# Design review: a nanobody against Gp63

This site on Gp63, from Bacillota, poses a mixed chemical problem. Its largely helical surface sets aromatic rings among lysines and acidic residues, so a binder must cover hydrophobic groups while accommodating the charges beside them. Nothing here is measured: structures and binding outcomes alike are computed.

Target sequence: MNKIEIPFRLPSLNQYINECRKNRYAGANMKKNVEKDIGWYINLLPVYEKPIKLHFIWIEENKRRDLDNVCWAKKFILDSMVKAGKLKDDNRNFVKGFRDDFEYGKSSKVILEIEEIK

Starting nanobody: ELQLVESGGGLVQAGGSLTVSCAASGFTFSTENMGWSRQAPGKERELVAGIISSGNTLYADTVKGRFTISRDNAKNTLYLQMNSLKPEDTAMYYCAREVLDEEEGGKIIIYWGQGTQVTVSG

Predicted structure:
Amino acid sequence: MNKIEIPFRLPSLNQYINECRKNRYAGANMKKNVEKDIGWYINLLPVYEKPIKLHFIWIEENKRRDLDNVCWAKKFILDSMVKAGKLKDDNRNFVKGFRDDFEYGKSSKVILEIEEIK
Amino acid sequence: ELQLVESGGGLVQAGGSLTVSCAASGFTFSTENMGWSRQAPGKERELVAGIISSGNTLYADTVKGRFTISRDNAKNTLYLQMNSLKPEDTAMYYCAREVLDEEEGGKIIIYWGQGTQVTVSG
Repeated sequence: MNKIEIPFRLPSLNQYINECRKNRYAGANMKKNVEKDIGWYINLLPVYEKPIKLHFIWIEENKRRDLDNVCWAKKFILDSMVKAGKLKDDNRNFVKGFRDDFEYGKSSKVILEIEEIK
Repeated sequence: ELQLVESGGGLVQAGGSLTVSCAASGFTFSTENMGWSRQAPGKERELVAGIISSGNTLYADTVKGRFTISRDNAKNTLYLQMNSLKPEDTAMYYCAREVLDEEEGGKIIIYWGQGTQVTVSG
């Protein structure tokens, strides 16, 4: 399947920075825990041998978080895809672009849609 | 030592139900993300259901609405309840544990048990 849903809220950039300020391990621990939790959802994706484009639909319960802070969480998703072997690397040879859309809903989630190029 | 031991497989008629179990030992079960994969003859292994430590679940589209994953932390046991079974559900079913490797650069590693065979006839 080229579409998955991660049915929970991912940390924003500001939350990640706040963890990094606590000590040099806290940020890495947050990233590790997030990647572990989303790992099963990432495992529903096929292995992408060709370059991809990604479309993220960020669903928030309220307007409290600025959109650029919300969509930063794609870093967790891209890193998880590499760590799970779904993508060889997240550099420009393999990731050709991404699009972010934002919606409000009853529960926080992110919907990821992937298109292989050629 | 880490062990995942599946049981409860067998032969079942199409439209029937079956529950498979996974007994886990050698790690703190309640904190781990667990799942079920399956492999049919001549096919690749596929993830069919997962449950993370927070209780959130996921299902492959092919089993959504028919299969239910659950865990009993007191018994260190993972379950997969399979309803409305079809011949295409015939496969070896594997209990799976997701681990993030602690080494620099980290990898997501999945440990599997030996599997339990589910055969759906009709």

Numbering is sequential along each chain and follows no antibody scheme. All mutations are in the binder. Each variant is built on and compared with the reference, the best design so far.

## 1. L58F and L100V

Binder Leu58, in CDR2, rests against target Trp40, Tyr41 and Leu44, while Leu100, in CDR3, meets target Lys32. The predicted binding outcome is a large loss. No reliable pose emerges, so contacts cannot show which mutation is responsible.

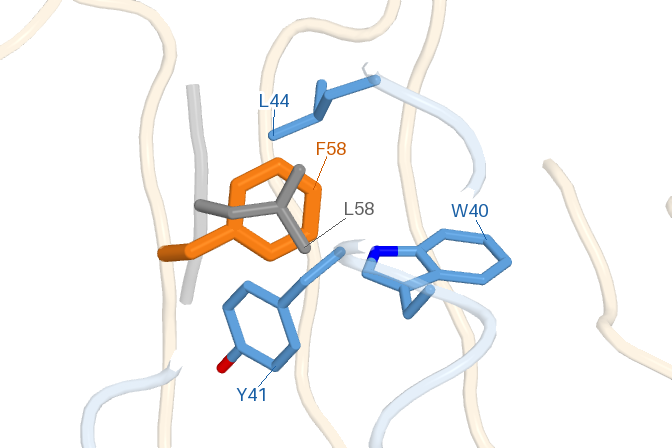
L58F is shown with the old side chain in gray, the new one in orange, and target Trp40, Tyr41 and Leu44 in blue. These views use one predicted model apiece and draw its polar contacts as dashes; some don't hold up in repeat predictions, and the text doesn't count them.

## 2. L100V

This variant shortens only the leucine lying against target Lys32. Upon L100V, the complex is predicted to form more readily, and the variant becomes the reference. Val100 contacts target Lys36, whose aliphatic stem may suit a compact side chain. This points to L58F as the liability in variant 1.

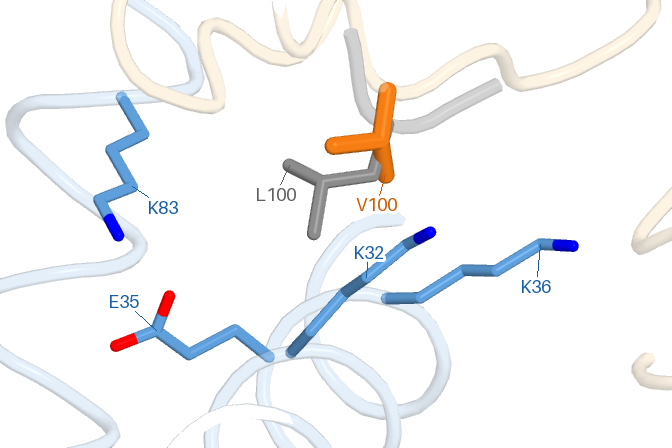
L100V is shown with target Lys32, Glu35, Lys36 and Lys83.

## 3. N56Y and I108L

Consider N56Y with I108L. Binder Asn56 only grazes target Pro7, Phe8 and Tyr41; Ile108 contacts target Lys83 and Ala84, sharing a backbone hydrogen bond with the lysine. The pair greatly helps predicted binding, and both are carried forward.

Tyr56 lies against target Pro7 and Phe8, while Leu108 keeps the old contacts and adds target Lys36. Binder Asn33 gains packing on target Trp40, though Glu102 loses its packing on target Lys32. Better hydrophobic coverage is a plausible reason, but neither mutation is isolated.

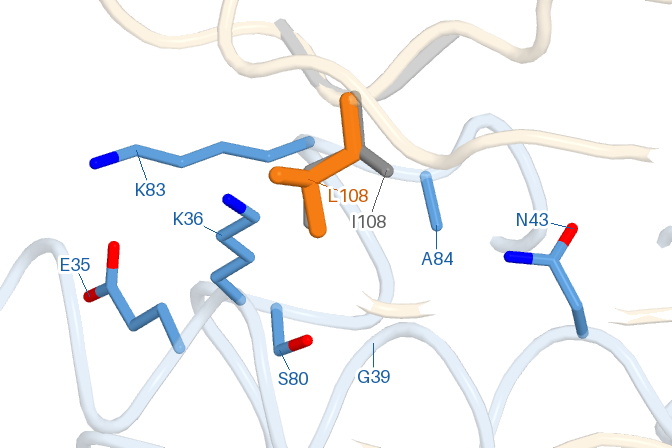
I108L is shown with target Lys36, Lys83, Ala84 and their neighbors.

## 4. G106Q

Gly106, in CDR3, brushes target Lys83. Against the reference, the computed outcome for G106Q is a large loss. Glutamine engages that lysine no better, while binder Asn33 and Ile52 lose packing on target Trp40, and Ile52 also leaves target Tyr41. The change may shift how the whole nanobody sits.

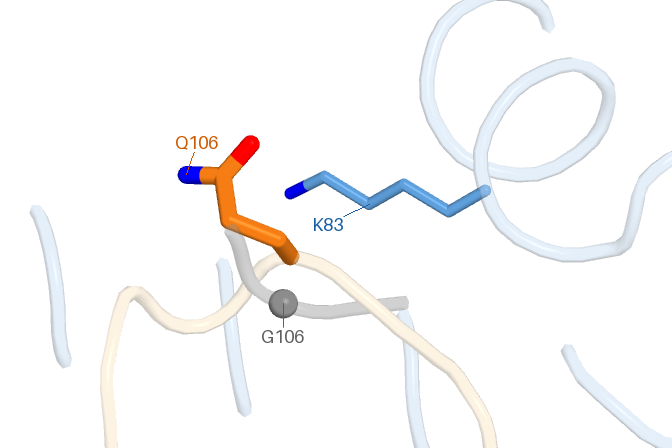
G106Q is shown beside target Lys83.

## 5. A96S

Ala96, in CDR3, sits against target Trp40. Upon A96S, the modelled complex forms much less readily. Serine still meets the ring, but binder Ile52 loses target Tyr41. A hydroxyl here probably gives up water without finding a good hydrogen-bond partner.

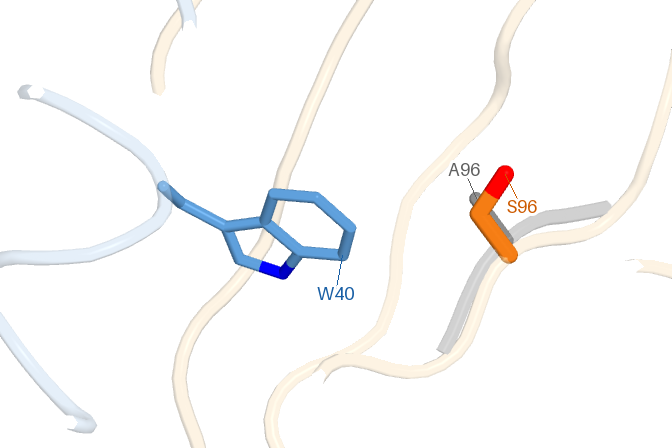
A96S is shown beside target Trp40.

## 6. Y56I and L58F

Consider two CDR2 mutations, at Tyr56, which covers target Pro7 and Phe8, and Leu58, which spans target Trp40, Tyr41 and Leu44. Together they badly hurt predicted binding. Ile56 loses target Pro7, Phe58 loses target Trp40, and binder Met34 no longer hydrogen-bonds to that tryptophan. As variant 1 suggests, phenylalanine may fit position 58 poorly.

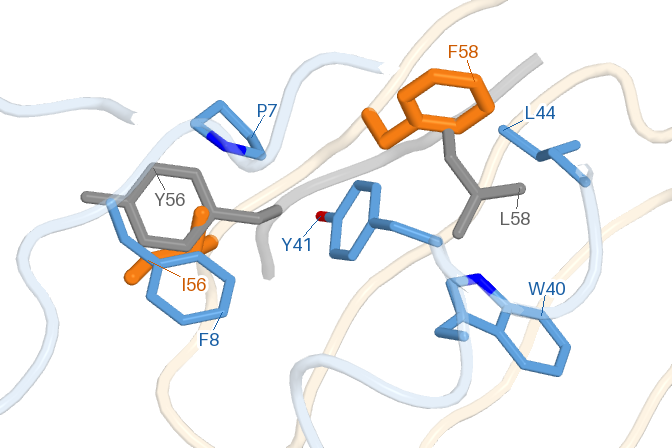
L58F and Y56I are shown with target Pro7, Phe8, Trp40, Tyr41 and Leu44.

## 7. L58F, Y59F and E98R

Binder Leu58 contacts target Trp40, Tyr41 and Leu44, the last of which Tyr59 skims. Binder Glu98 lies against target Lys36 and Trp40 and hydrogen-bonds to the latter's backbone. The predicted outcome is a large loss, with no dependable pose. Arginine near a lysine could be repulsive, but L58F is already suspect.

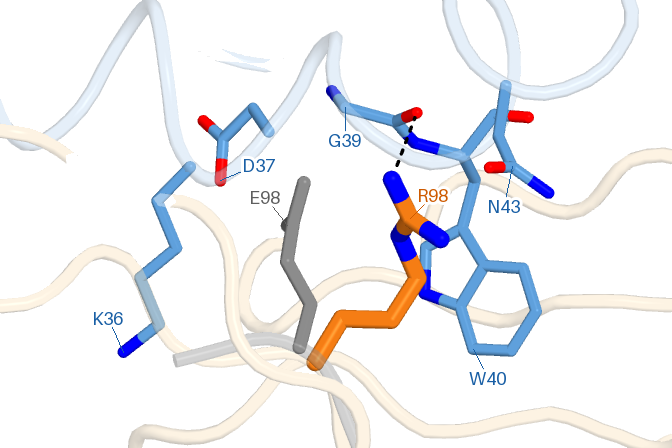
E98R is shown with target Lys36, Asp37, Gly39, Trp40 and Asn43.

## 8. T57I and G106W

Binder Thr57 makes a backbone hydrogen bond to target Tyr41, and Gly106 hardly reaches target Lys83. With both mutations, the complex is expected to form far less readily. Trp106 reaches target Lys32, Glu35 and Lys83, but the backbone bonds from binder positions 57 and 34 to target Tyr41 and Trp40 disappear. Added peripheral packing apparently cannot repay those losses.

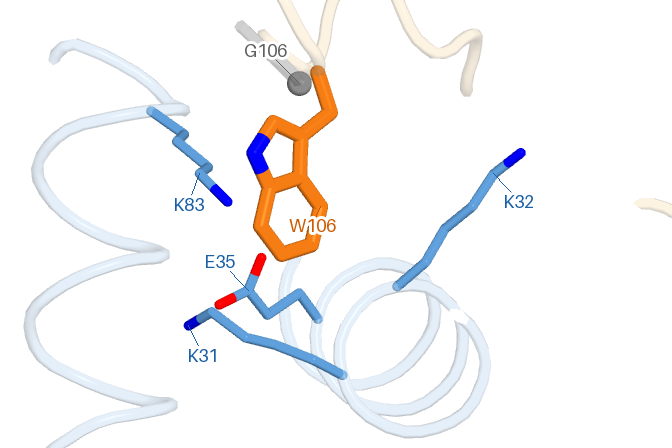
G106W is shown with target Lys31, Lys32, Glu35 and Lys83.

## 9. K107Y

Consider K107Y, at a CDR3 lysine in marginal contact with target Lys83. It sharply hurts computed binding. Tyrosine settles against that target lysine, but binder Asn33 and Ile52 lose packing on target Trp40, and Ile52 on target Tyr41. The new contact may draw the binder off these rings.

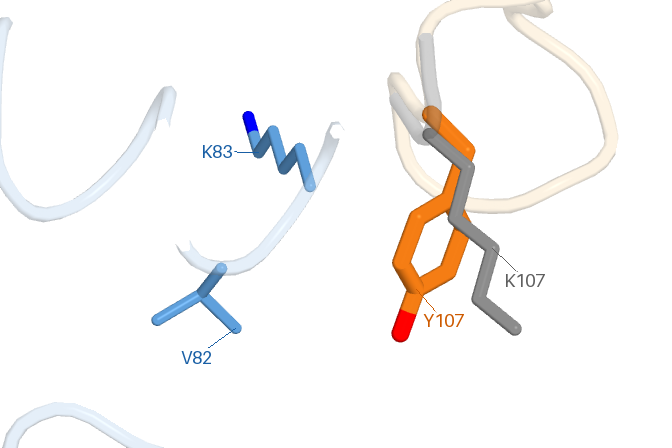
K107Y is shown with target Val82 and Lys83.

## 10. I110V

Ile110, in CDR3, leans on target Trp40. The predicted outcome for trimming it by one carbon is a large loss. Valine still touches the ring, yet binder Asn33 and Ile52 lose the same contacts as in variant 9. The full isoleucine may help seat the binder around the tryptophan.

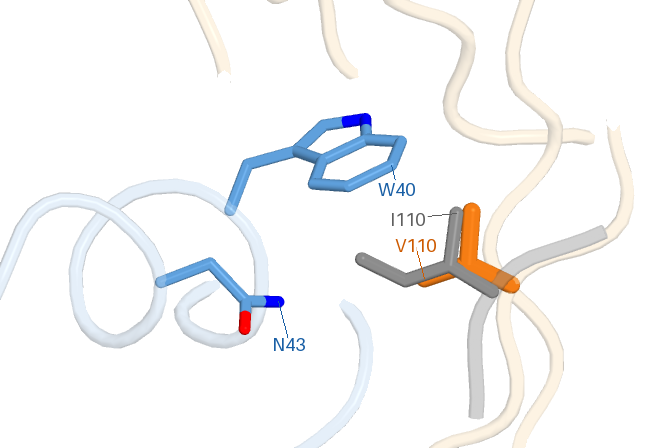
I110V is shown with target Trp40 and Asn43.

## 11. E98Y and K107D

Binder Glu98 engages target Lys36 and Trp40, while Lys107 grazes target Lys83. Upon these mutations, the complex is predicted to form much less readily. No trustworthy pose is available to explain this. Bulk at position 98 is a possible link to variant 7, though neither variant tests it alone.

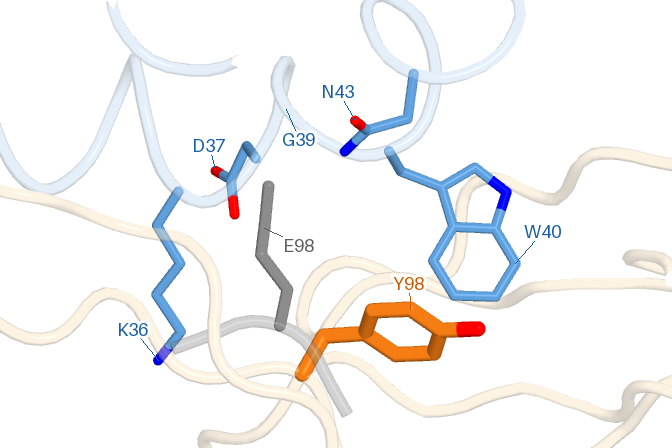
E98Y is shown with target Lys36, Asp37, Gly39, Trp40 and Asn43.

## 12. A96K and R97W

Consider these CDR3 neighbors: Ala96 rests on target Trp40, which Arg97 scarcely reaches. Mutating both hurts predicted binding. Lys96 keeps the ring contact, and Trp97 finds no steady partner. Binder Met34 loses its bond to target Trp40, Ile52 leaves target Tyr41, and Glu98 leaves target Lys36, suggesting a disturbed fit.

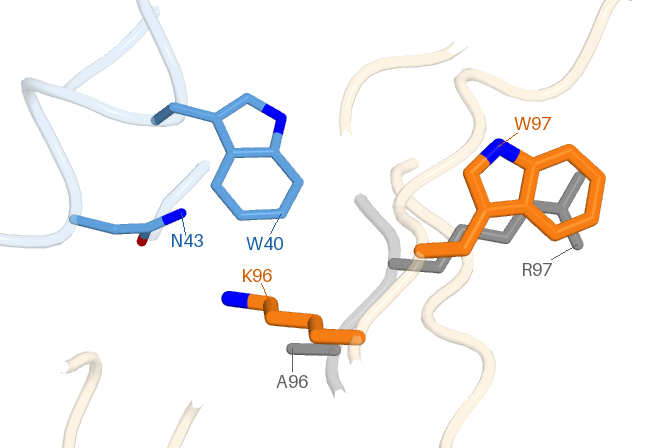
A96K and R97W are shown with target Trp40 and Asn43.

## 13. I52Y, Y56L and Y59F

In CDR2, Ile52 contacts target Phe8, Asp37, Trp40 and Tyr41, Tyr56 covers target Pro7 and Phe8, and Tyr59 brushes target Leu44. The modelled outcome is a large loss.

Tyr52 hydrogen-bonds to the target backbone at Asp37 and Trp40 but leaves Phe8. Leu56 trades target Pro7 for Tyr41, and Phe59 stays marginal. Binder Thr57 loses its bond to target Tyr41, and Ala96 its contact with target Trp40. The new bonds seem not to offset the disruption.

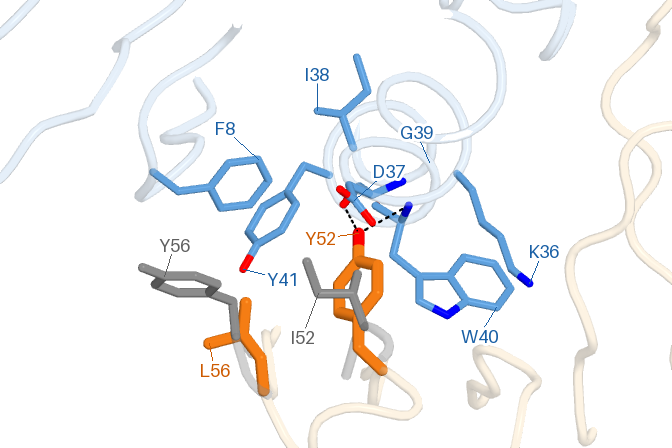
I52Y and Y56L are shown with target Phe8, Asp37, Trp40, Tyr41 and nearby residues.

## 14. Y56M and L108P

Binder Tyr56 covers target Pro7 and Phe8; Leu108 touches target Lys36, Lys83 and Ala84 and pairs with the Lys83 backbone. With both mutated, the computed complex forms far less readily. Met56 keeps both partners, whereas Pro108 retains only packing on target Lys83. Proline lacks an amide hydrogen and constrains the loop, which may explain the lost backbone bond, though Y56M could contribute to the outcome.

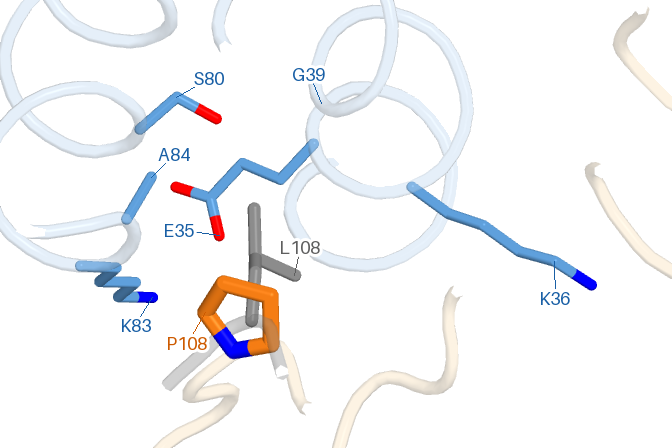
L108P is shown with target Lys36, Lys83, Ala84 and their neighbors.

## 15. E98Q, G106D and I109Y

Consider three CDR3 mutations. Binder Glu98 engages target Lys36 and Trp40, Gly106 skims target Lys83, and Ile109 has no stable target contact. The combination helps predicted binding and becomes the reference.

Gln98 keeps its packing and moves its hydrogen bond from the backbone of target Trp40 to that of Lys36. Binder Thr31 replaces Asn33 in bonding to that lysine. Asp106 lies against target Lys32 and Lys83, where negative charge plausibly helps, while Tyr109 still has no steady partner. No single mutation can take the credit.

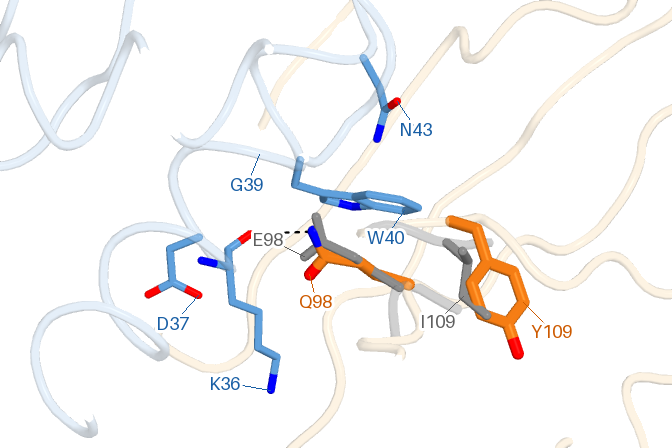
E98Q and I109Y are shown with target Lys36, Asp37, Gly39, Trp40 and Asn43.

## 16. T31L, Y56F and E104Q

Thr31, in CDR1, bonds through its backbone to target Lys36. Binder Tyr56 covers target Pro7 and Phe8, and binder Glu104 has no lasting contact. The predicted outcome is a wash, so the reference stays. The contacts are unchanged, which suggests that position 31 contributes through its backbone and position 56 through its ring.

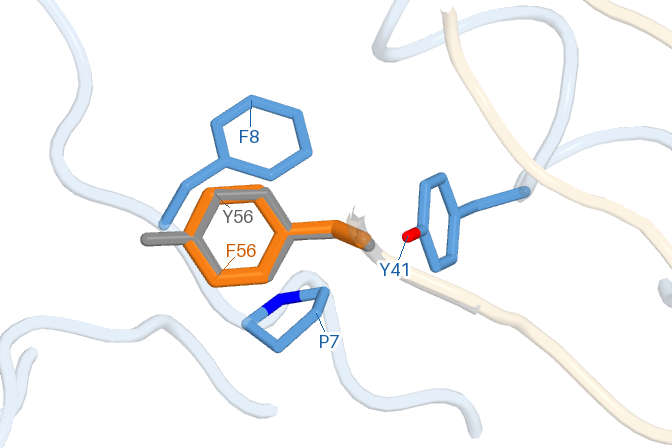
Y56F is shown with target Pro7, Phe8 and Tyr41.

## 17. A96I

Binder Ala96 presents a methyl group to target Trp40. Upon A96I, the complex is predicted to form much less readily. Isoleucine touches the tryptophan, but binder Met34 loses its hydrogen bond to it and framework Leu47 its packing. The branched side chain probably crowds these partners away.

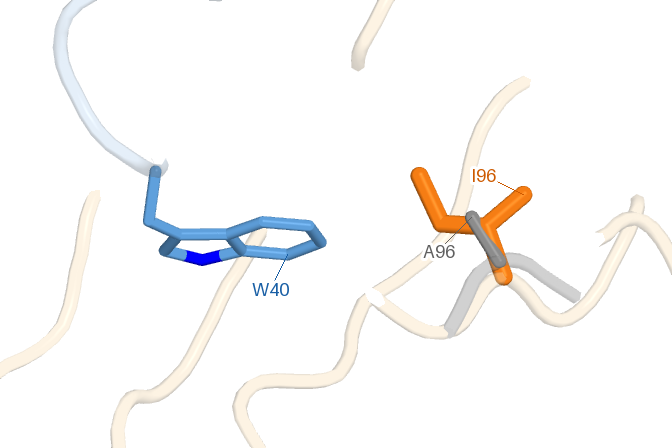
A96I is shown beside target Trp40.

## The resulting design

Variant 15 is the overall best, with predicted binding far better than the start. It carries N56Y, E98Q, L100V, G106D, I108L and I109Y.

Final sequence: ELQLVESGGGLVQAGGSLTVSCAASGFTFSTENMGWSRQAPGKERELVAGIISSGYTLYADTVKGRFTISRDNAKNTLYLQMNSLKPEDTAMYYCARQVVDEEEGDKLYIYWGQGTQVTVSG

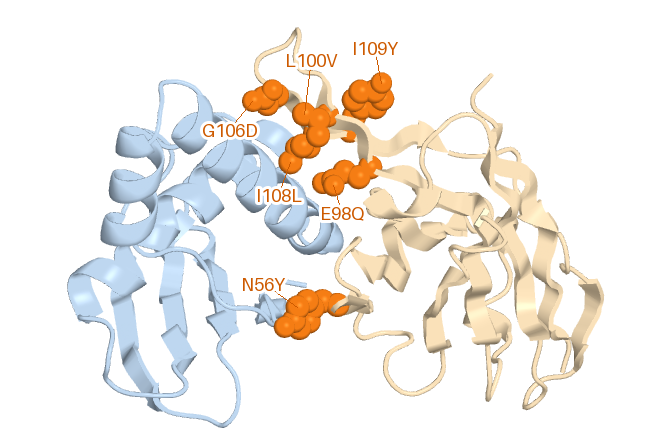
The whole final complex is shown with the target in pale blue, the binder in pale orange, and side chains that differ from the start as orange spheres.

## What Gp63 wants from a binder

The predictions favor a close fit around target Trp40 and Tyr41. Binder Leu47, Ile52, Leu58, Ala96 and Ile110 supply aliphatic packing, while Met34 and Thr57 supply backbone hydrogen bonds. Position 96 does best small and nonpolar, and position 110 prefers isoleucine to valine.

Around this core, they favor an aromatic ring at binder position 56 over target Pro7 and Phe8, valine at 100 against target Lys36, and leucine at 108 with its backbone bond to target Lys83. Glutamine at 98 and aspartate at 106 are supported only as a set with Tyr109.

They argue against phenylalanine at 58 and, less certainly, bulky residues at 98 or proline at 108. Aromatic additions at 106 or 107 also fare poorly in the variants tried, where new contacts at the rim come with lost ones on the target's central rings.